# Maturing a Nanobody Against a Coenzyme A Pyrophosphatase, One Variant at a Time

The surface covered by this binder is a mixed one: an exposed strand with aromatic and nonpolar side chains, a neighbouring loop carrying a phenylalanine, and a rim of charged residues. It belongs to a coenzyme A pyrophosphatase from an unclassified member of the Elusimicrobiota. Structures and binding effects alike are estimates from computed models, and none has been tested experimentally.

Target sequence: MGDRPPFFWENDPVALEHIRSRLALIPARDEDAEGAYEAGVALLIAPGPQILLIRRAEHPADPWSGQIAFPGGGREACDSDLLATAIRETAEETGVTLSTGSLLGRLDDFRPRRPSLPDVLIRPFVFGLDAAVQTSFSNEVQYCLWTPLRRLTGSRGEREIEIRGSLLKTPSCLAGDGEVVWGITYRILSELFEKLGPVFP

The binder is a nanobody, a single antibody domain that reaches its target mainly through three loops, CDR1 to CDR3.

Starting binder sequence: DVQLQASGGGSVQAGGSLRLSCVASQNIELIQAMGWYRQVPGSQRERVALINRGKPDYAGSVEGRFTISRDNAKNSIYLQMNNLKPEDSAVYYCRAISNNSYWGQGTQVTVSS

Modelled complex:
């Protein structure tokens, strides 16, 4: 038995059905929003396996300015539910058009309960794509980047991150050289990896 | 694939200036973002500046001193580095982001006090 499971997903589209099965076995938990701002985010998985991440635009008033994140955003009146939010925001931010037919499942609602963060309920949805499709971007993101899952899992650790002028050690991983994934995005990634199981890259 | 050729590094005294250049093998109007990162031995690469079709974005430590620009006709980006400090000494890397991330060869910048 080796230290690393084989990458059965690199050239095998059957891997998307494995993800669907794993997510179906562990039903996602709902949380009550009770006045929280509601957000939907999209985890786009493609062969490699890879996941699509964005870098948020720099904005002085944005508490998540410049961070690596999933596509997504806040619910608007036009959204019938948070799945619709995730699909709309993904198209706006990345140019990728998702359909409900691409949905593999979802992860638990996450509502951070920290005084320094806005009161938000985040609902993550997992989508499977046949390829790492071409992206475009809007003024709301600096770029979109298909990131190998092995890079994220292989770089887990603690790092000092500058947060509002202070250095804090926090759990994190790397999307690439110079791109640290931490906070809410790291928390959601960790849940994904746990639910997909030990043979996942 | 995007191939990148970086140049313009060298040695200068503190307070001096340098201009880095990076030439891409593809039409840079089709590339989502390009920029400069730097690395000292034993550290992670850090973002210095990024440019896409919108406003340039700078690391706080270089804002006001460095200027990134692009020249579409020459498929190039540039980093004008003014008022250089010893802590700016590093290997500087050009990066292009177009679905994937591509890196150029590093160019050494050394700032002496």
């Amino acid at each position: 038995m080796g230290d690393r499971p084989p990458f059965f997903w690199e050239n095998d589209p059957v891997a998307l059905e494995h993800i669907r099965s794993r997510l179906a076995l562990i039903p996602a938990r709902d949380e009550d929003a009770e006045g929280a701002y509601e957000a939907g985010v999209a985890l786009l998985i493609a062969p490699g396996p890879q996941i699509l991440l964005i870098r948020r635009a720099e904005h002085p008033a944005d508490p998540w300015s410049g961070q690596i994140a999933f596509p997504g955003g806040g619910r608007e009146a036009c959204d019938s539910d948070l799945l619709a939010t995730a699909i709309r925001e993904t198209a706006e931010e990345t140019g990728v058009t998702l359909s409900t037919g691409s949905l593999l499942g979802r992860l638990d609602d996450f509502r951070p309960r920290r005084p320094s963060l806005p009161d938000v309920l985040i609902r993550p949805f997992v989508f499977g794509l046949d390829a790492a499709v071409q992206t475009s971007f809007s003024n709301e993101v600096q770029y979109c980047l298909w990131t190998p899952l092995r890079r994220l899992t292989g770089s887990r650790g603690e790092r000092e991150i500058e947060i509002r002028g202070s250095l804090l050690k926090t759990p994190s991983c790397l999307a690439g050289d110079g791109e640290v994934v931490w906070g809410i995005t790291y928390r959601i990634l960790s849940e994904l990896f746990e639910k997909l199981g030990p043979v996942f890259p | 694939d995007v191939q990148l050729q970086a140049s313009g590094g060298g040695s200068v005294q503190a307070g001096g200036s340098l201009r880095l250049s990076c030439v891409a093998s593809q039409n840079i109007e089709l590339i989502q973002a390009m920029g400069w990162y730097r690395q000292v031995p034993g550290s992670q690469r850090e973002r210095v500046a990024l440019i896409n079709r919108g406003k340039p974005d700078y690391a706080g430590s270089v804002e006001g001193r460095f200027t990134i620009s692009r020249d579409n006709a020459k498929n190039s980006i540039y980093l004008q580095m003014n008022n250089l400090k010893p802590e700016d000494s590093a290997v500087y890397y050009c990066r292009a982001i177009s679905n994937n991330s591509y890196w150029g060869q590093g160019t050494q910048v050394t700032v002496s006090s």

Residues are numbered sequentially along each chain, not by an antibody scheme. In the starting model, the binder's A33, L50 and I97 packed against target Y143 on the strand, while its Q32 and N52 reached target loop residue F137 and the strand's backbone. At the rim, the binder's R45, R47 and R95 paired with target D177, E58 and E179. The starting design was the first template; each variant was compared with the template of the moment, which changed only when a variant was predicted to bind better.

## 1. I97L and N100R

The predicted binding outcome for I97L with N100R, with the template as the point of comparison, was a loss. Both residues sit in CDR3. I97 had packed on target Y143, and N100 had only grazed target L145. The variant gave no trustworthy placement, so its new contacts cannot be read. Arginine's added charge may have suited the nonpolar surroundings poorly, but the two mutations were not separated. The template stayed.

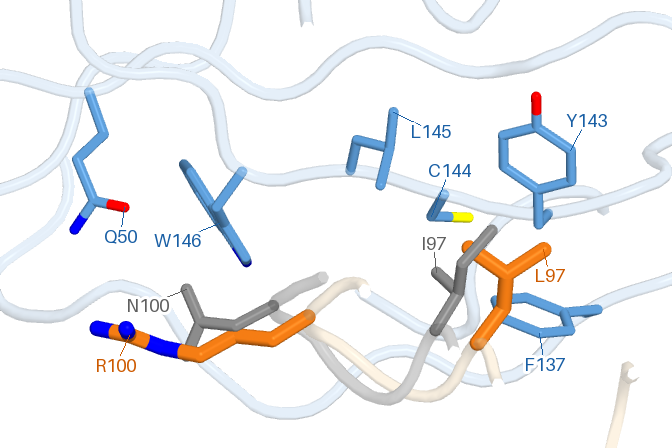
Close-up of I97L and N100R near target residues Y143, L145 and W146, with the old side chains gray, the new ones orange and the target's residues blue. These views use one predicted model apiece and draw its polar contacts as dashes; the text counts only contacts that most of the models share.

## 2. I97S, N99L and S101E

Here I97S, N99L and S101E were examined together. Predicted binding to the target was strongly diminished by them. In the template, CDR3 residue N99 hydrogen-bonded with target T135 and W146, I97 packed on target Y143, and S101 made only slight contact with L145. The model could not place the variant reliably. Serine offers less nonpolar surface to Y143 than isoleucine, a plausible contributor, though the blame cannot be divided. The template was kept.

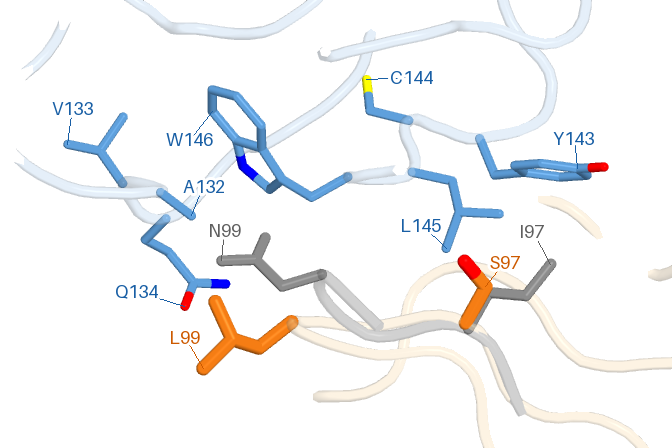
Close-up of I97S and N99L, with the variant laid onto the earlier design's pose, near target residues T135, Y143 and W146.

## 3. G54Y

In our computational screen, G54Y was predicted to strengthen binding. Glycine at this CDR2 position had no steady contact with the target. Tyrosine packed on target F137, S138 and N139 and hydrogen-bonded to the backbone of F137. The binder's N99 lost its hydrogen bonds to T135, yet the balance was still favorable. The likely reason is that a large aromatic side chain filled a place where glycine offered none. G54Y was carried forward as the new template.

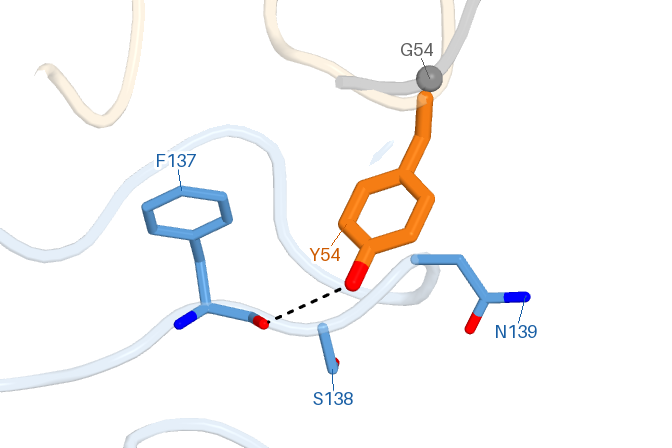
Close-up of G54Y beside target residues F137, S138 and N139.

## 4. Y54Q

Y54Q was expected to weaken binding. Glutamine in CDR2 kept only a glancing contact with target N139, giving up tyrosine's packing on F137 and S138 and its hydrogen bond to the F137 backbone. The binder's N99 regained hydrogen bonds to T135, but this did not make up the difference. Glutamine is polar but smaller and not aromatic, which probably left F137 poorly covered. The template kept Y54.

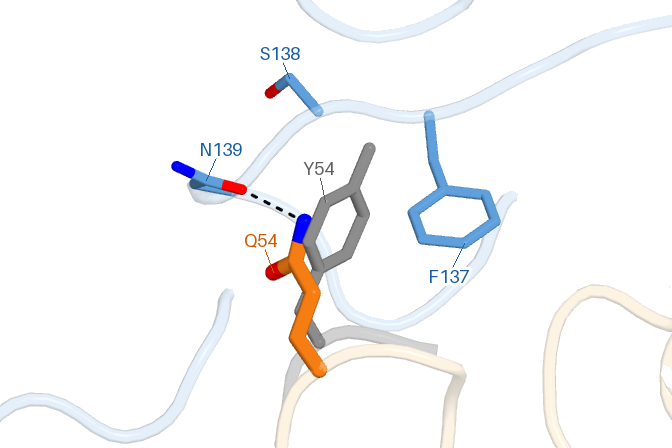
Close-up of Y54Q beside target residues F137, S138 and N139.

## 5. Q32N and N52D

With Q32N and N52D, the modelled association of this binder with the target seemed to deteriorate badly. In the template, CDR1 residue Q32 hydrogen-bonded to target T135 and the backbone of C144, and CDR2 residue N52 to the backbone of V141 and Q142. No dependable pose emerged for the variant. Asparagine is shorter than glutamine, and aspartate brings a negative charge; either could have upset these polar contacts, but the pair was tested only together. The template did not change.

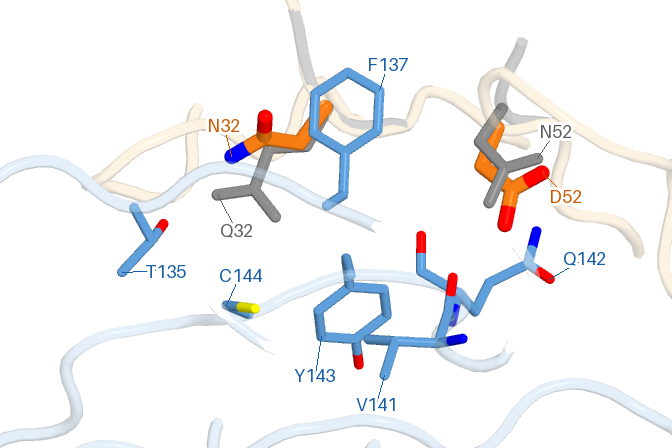
Close-up of Q32N and N52D, with the variant laid onto the earlier design's pose, near target residues T135, Q142 and C144.

## 6. I51E

Entry for the I51E variant of this binder. Verdict: impaired binder, by prediction. This CDR2 residue had no steady target contact before or after the mutation. Elsewhere, the binder's N99 gained hydrogen bonds to the backbone of target V133 and T135, while Q32 and S101 lost packing on C144 and L145. These mixed shifts do not explain the loss. The template retained I51.

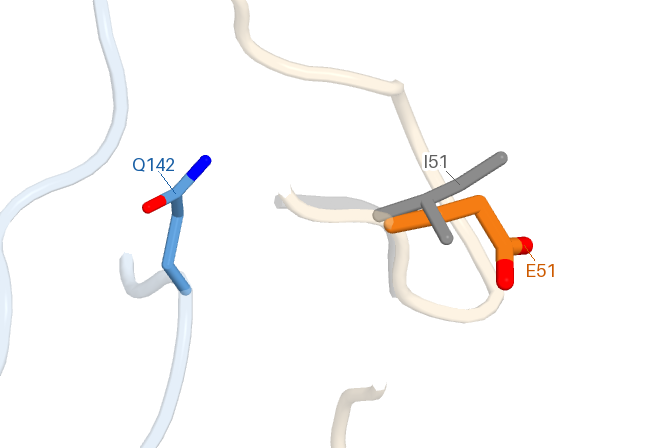
Close-up of I51E, with target residue Q142 drawn.

## 7. Q32W

The predicted outcome for Q32W, set against the template, was a heavy loss. Q32 had combined hydrogen bonds to target T135 and the C144 backbone with packing on F137, Y143 and C144. With tryptophan, the model found no reliable arrangement. Tryptophan is much bulkier and less polar than glutamine, so it probably fitted this mixed polar and nonpolar spot poorly. Since Q32W was tested alone, the loss belongs to it. The template kept glutamine.

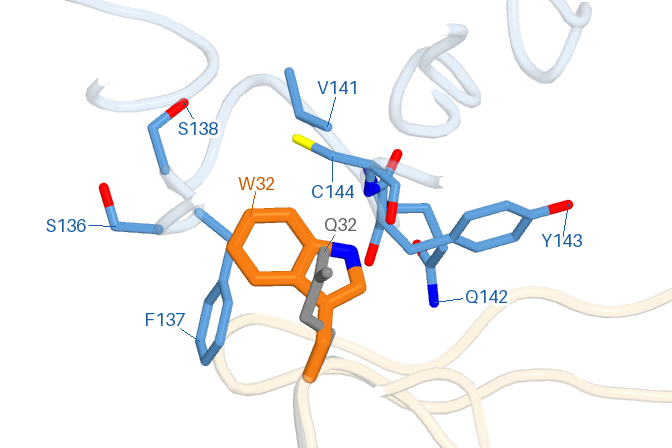
Close-up of Q32W, with the variant laid onto the earlier design's pose, near target residues F137, Y143 and C144.

## 8. Y54V

Here Y54V was examined. Predicted binding to the target was diminished by it. Valine only brushed target N139, and the packing on F137 and S138 disappeared. The binder's R47 also lost its salt bridge with E58, and D57 its hydrogen bond to Q142, although N99 gained several hydrogen bonds. Valine is nonpolar but small, so together with Y54Q this suggests that the site favored tyrosine's size and aromatic character. Y54 stayed in the template.

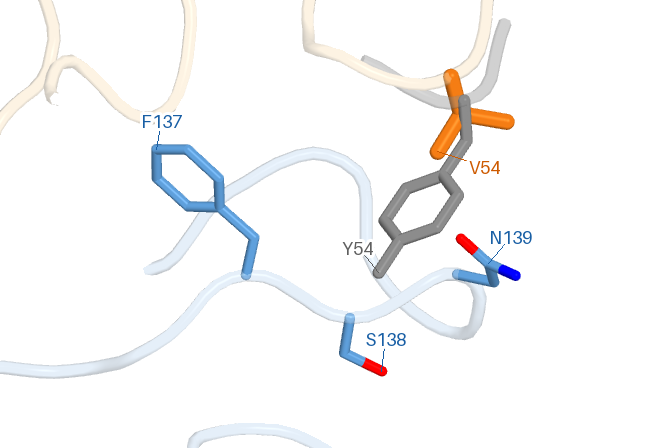
Close-up of Y54V beside target residues F137, S138 and N139.

## 9. A33G, Y54P and R95Q

In our computational screen, A33G, Y54P and R95Q together were predicted to weaken binding severely. In the template, A33 packed on target Y143, Y54 covered F137, and CDR3 residue R95 formed a salt bridge with E179. The variant's pose was too uncertain to interpret. Neutral glutamine cannot replace arginine's charge opposite E179, which may be part of the reason, but no single mutation can be held responsible. The template was unchanged.

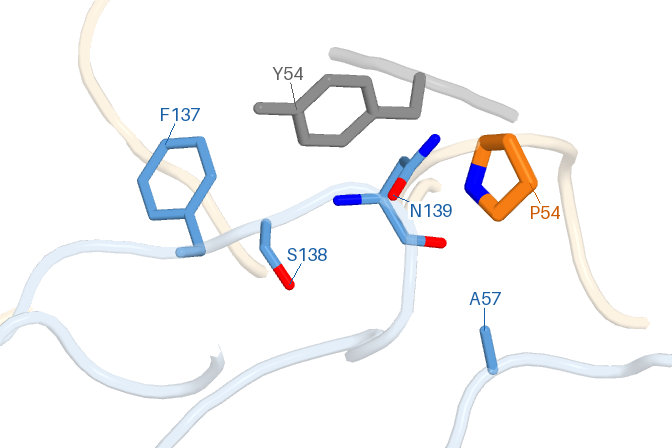
Close-up of Y54P, with the variant laid onto the earlier design's pose, near target residues F137, S138 and N139.

## 10. D57S and N99L

D57S with N99L was expected to improve binding. CDR2 residue D57 had formed a salt bridge with target R55 but also lay close to E58, which has the same charge. Serine gave up the salt bridge, kept the hydrogen bond to Q142 and still packed on E58. Residue 99 made only slight contacts before and after. Relief of repulsion with E58 is a reasonable inference, though the mutations were not separated. Both entered the new template.

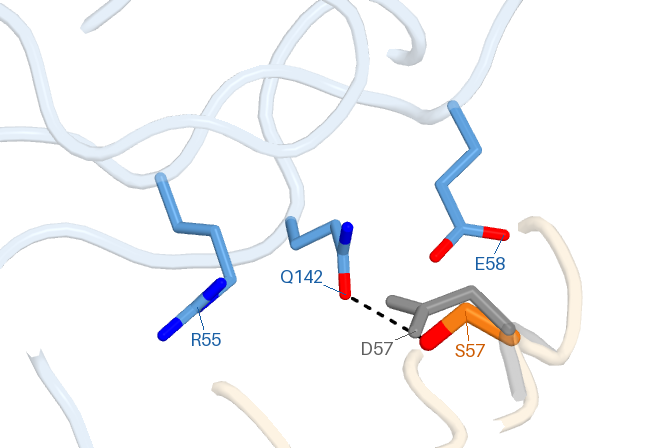
Close-up of D57S near target residues R55, E58 and Q142.

## 11. S57Y, L99G and N100Y

With S57Y, L99G and N100Y, the association of this binder with the target seemed, by prediction, to improve greatly. Y57 packed on target E58 and Q142, though serine's hydrogen bond to Q142 was lost. G99 formed a backbone-to-backbone hydrogen bond with W146. Y100 packed on Q50 and W146 and hydrogen-bonded to Q50, where asparagine had no steady contact. The two tyrosines' larger aromatic surfaces probably helped, but the shares cannot be assigned. All three joined the new template.

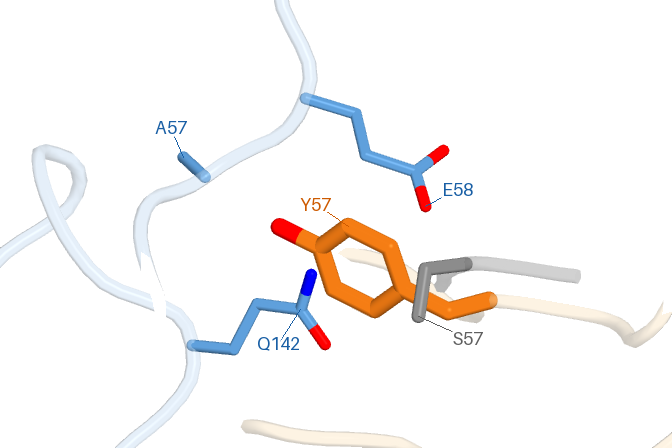
Close-up of S57Y near target residues A57, E58 and Q142.

## 12. N52Q, R53W and R95K

Entry for the N52Q, R53W and R95K variant of this binder. Verdict: severely impaired binder, by prediction. In the template, N52 hydrogen-bonded to the backbone of target Q142, R53 packed on F137, and R95 paired with E179. The variant had no pose firm enough to read. Lysine keeps arginine's positive charge, so loss of charge cannot be the explanation, and the three mutations remain entangled. The template stood.

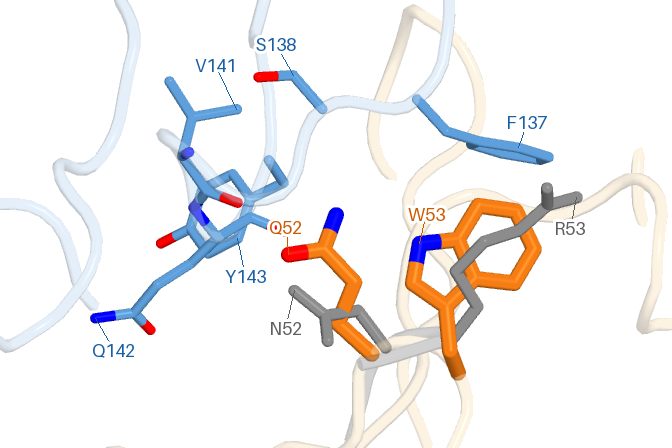
Close-up of N52Q and R53W, with the variant laid onto the earlier design's pose, near target residues F137, V141 and Q142.

## 13. G99P and S101I

The predicted outcome for G99P with S101I, compared with the template, was a large loss. P99 kept the backbone hydrogen bond with target W146 and also packed on it, while I101 gained packing on L145 and G176. Against this, Q32 lost packing on Y143, and K55 lost its hydrogen bond to the backbone of E58. The contacts do not account for so large a drop. The template kept G99 and S101.

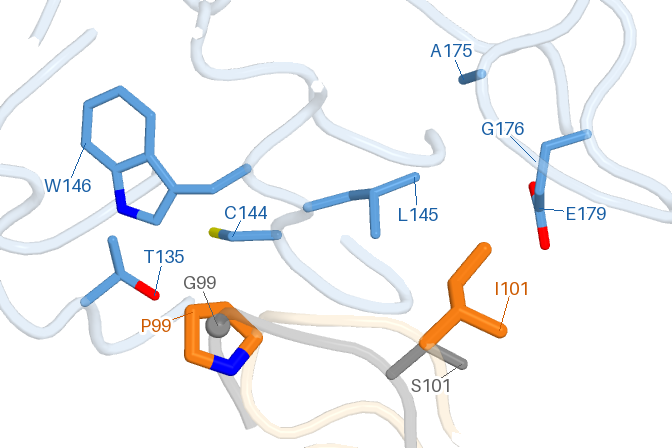
Close-up of G99P and S101I near target residues L145, W146 and G176.

## 14. Y57D and I97W

Here Y57D and I97W were examined together. Predicted binding to the target was greatly diminished by them. D57 lost tyrosine's packing on E58 and Q142 and placed a negative charge near E58. W97 still packed on Y143 and added a hydrogen bond to E179. The binder's R47 lost its salt bridge with E58. Repulsion around E58 may have contributed, but I97W cannot be cleared. The template was retained.

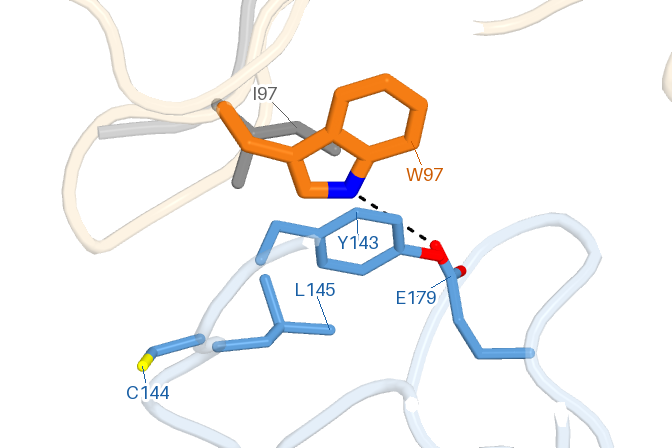
Close-up of I97W near target residues Y143, L145 and E179.

## 15. N52S and R95W

In our computational screen, N52S with R95W was predicted to weaken binding severely. S52 only touched Q142 lightly, without asparagine's hydrogen bond to its backbone. W95 packed on target Y143 and D177 but gave up the salt bridge with E179, and R47 lost its own with E58. Uncharged tryptophan cannot pair with E179, a likely part of the loss, though N52S is not excluded. The template held.

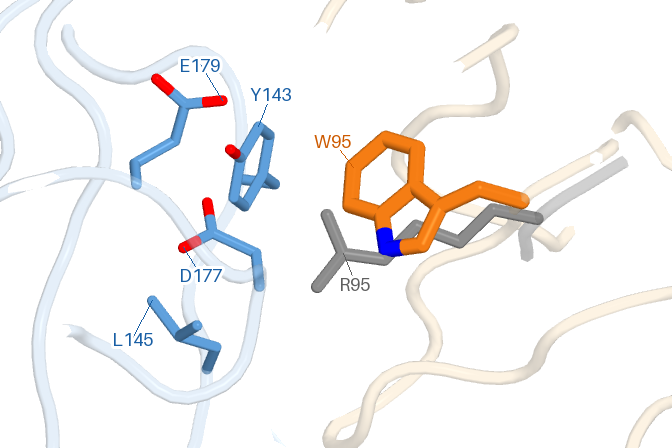
Close-up of R95W near target residues Y143, D177 and E179.

## The best design

The best design overall was the variant that joined S57Y, L99G and N100Y to the earlier G54Y. Relative to the start it carries G54Y, D57Y, N99G and N100Y, and its predicted binding is far better.

Final binder sequence: DVQLQASGGGSVQAGGSLRLSCVASQNIELIQAMGWYRQVPGSQRERVALINRYKPYYAGSVEGRFTISRDNAKNSIYLQMNNLKPEDSAVYYCRAISGYSYWGQGTQVTVSS

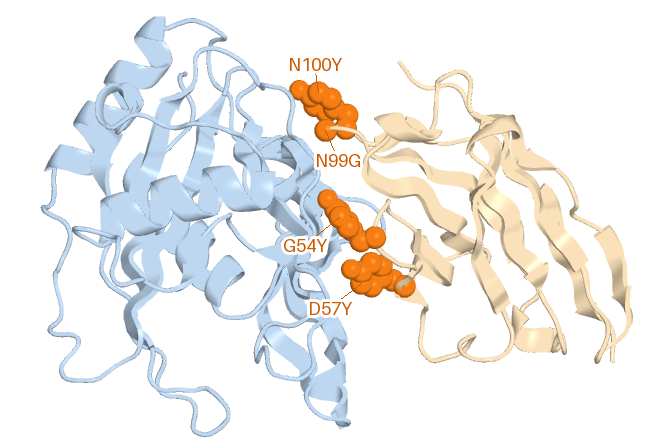
The whole final complex, with the target pale blue, the binder pale orange and the side chains that differ from the start shown as orange spheres.

## What this target wants from a binder

The clearest lesson concerns binder position 54. The predictions favor tyrosine there, over target F137, S138 and N139; glycine, glutamine and valine all ranked lower in direct comparisons. Position 32 favors glutamine, which can both hydrogen-bond and pack; tryptophan alone was strongly disfavored. Position 51 favors isoleucine over glutamate, for reasons the contacts do not show.

Other lessons are less certain because mutations came together. Tyrosines at 57 and 100 appear favorable beside E58 and Q142, and beside Q50 and W146. Aspartate at 57 looks risky near E58. Glycine at 99 accompanied the largest gain, while proline there accompanied a large loss. Arginine at 95 seems worth keeping opposite E179, as glutamine, lysine and tryptophan all appeared in losing combinations. The same caution applies to asparagine at 52 and isoleucine at 97, where every replacement tried came in a losing combination. R45 and R47, which face the acidic residues D177 and E58, were never varied, so their importance is inferred from contacts alone.

Overall, the predictions favor aromatic side chains over F137 and W146, positive charge opposite the acidic rim, and avoiding added negative charge near E58.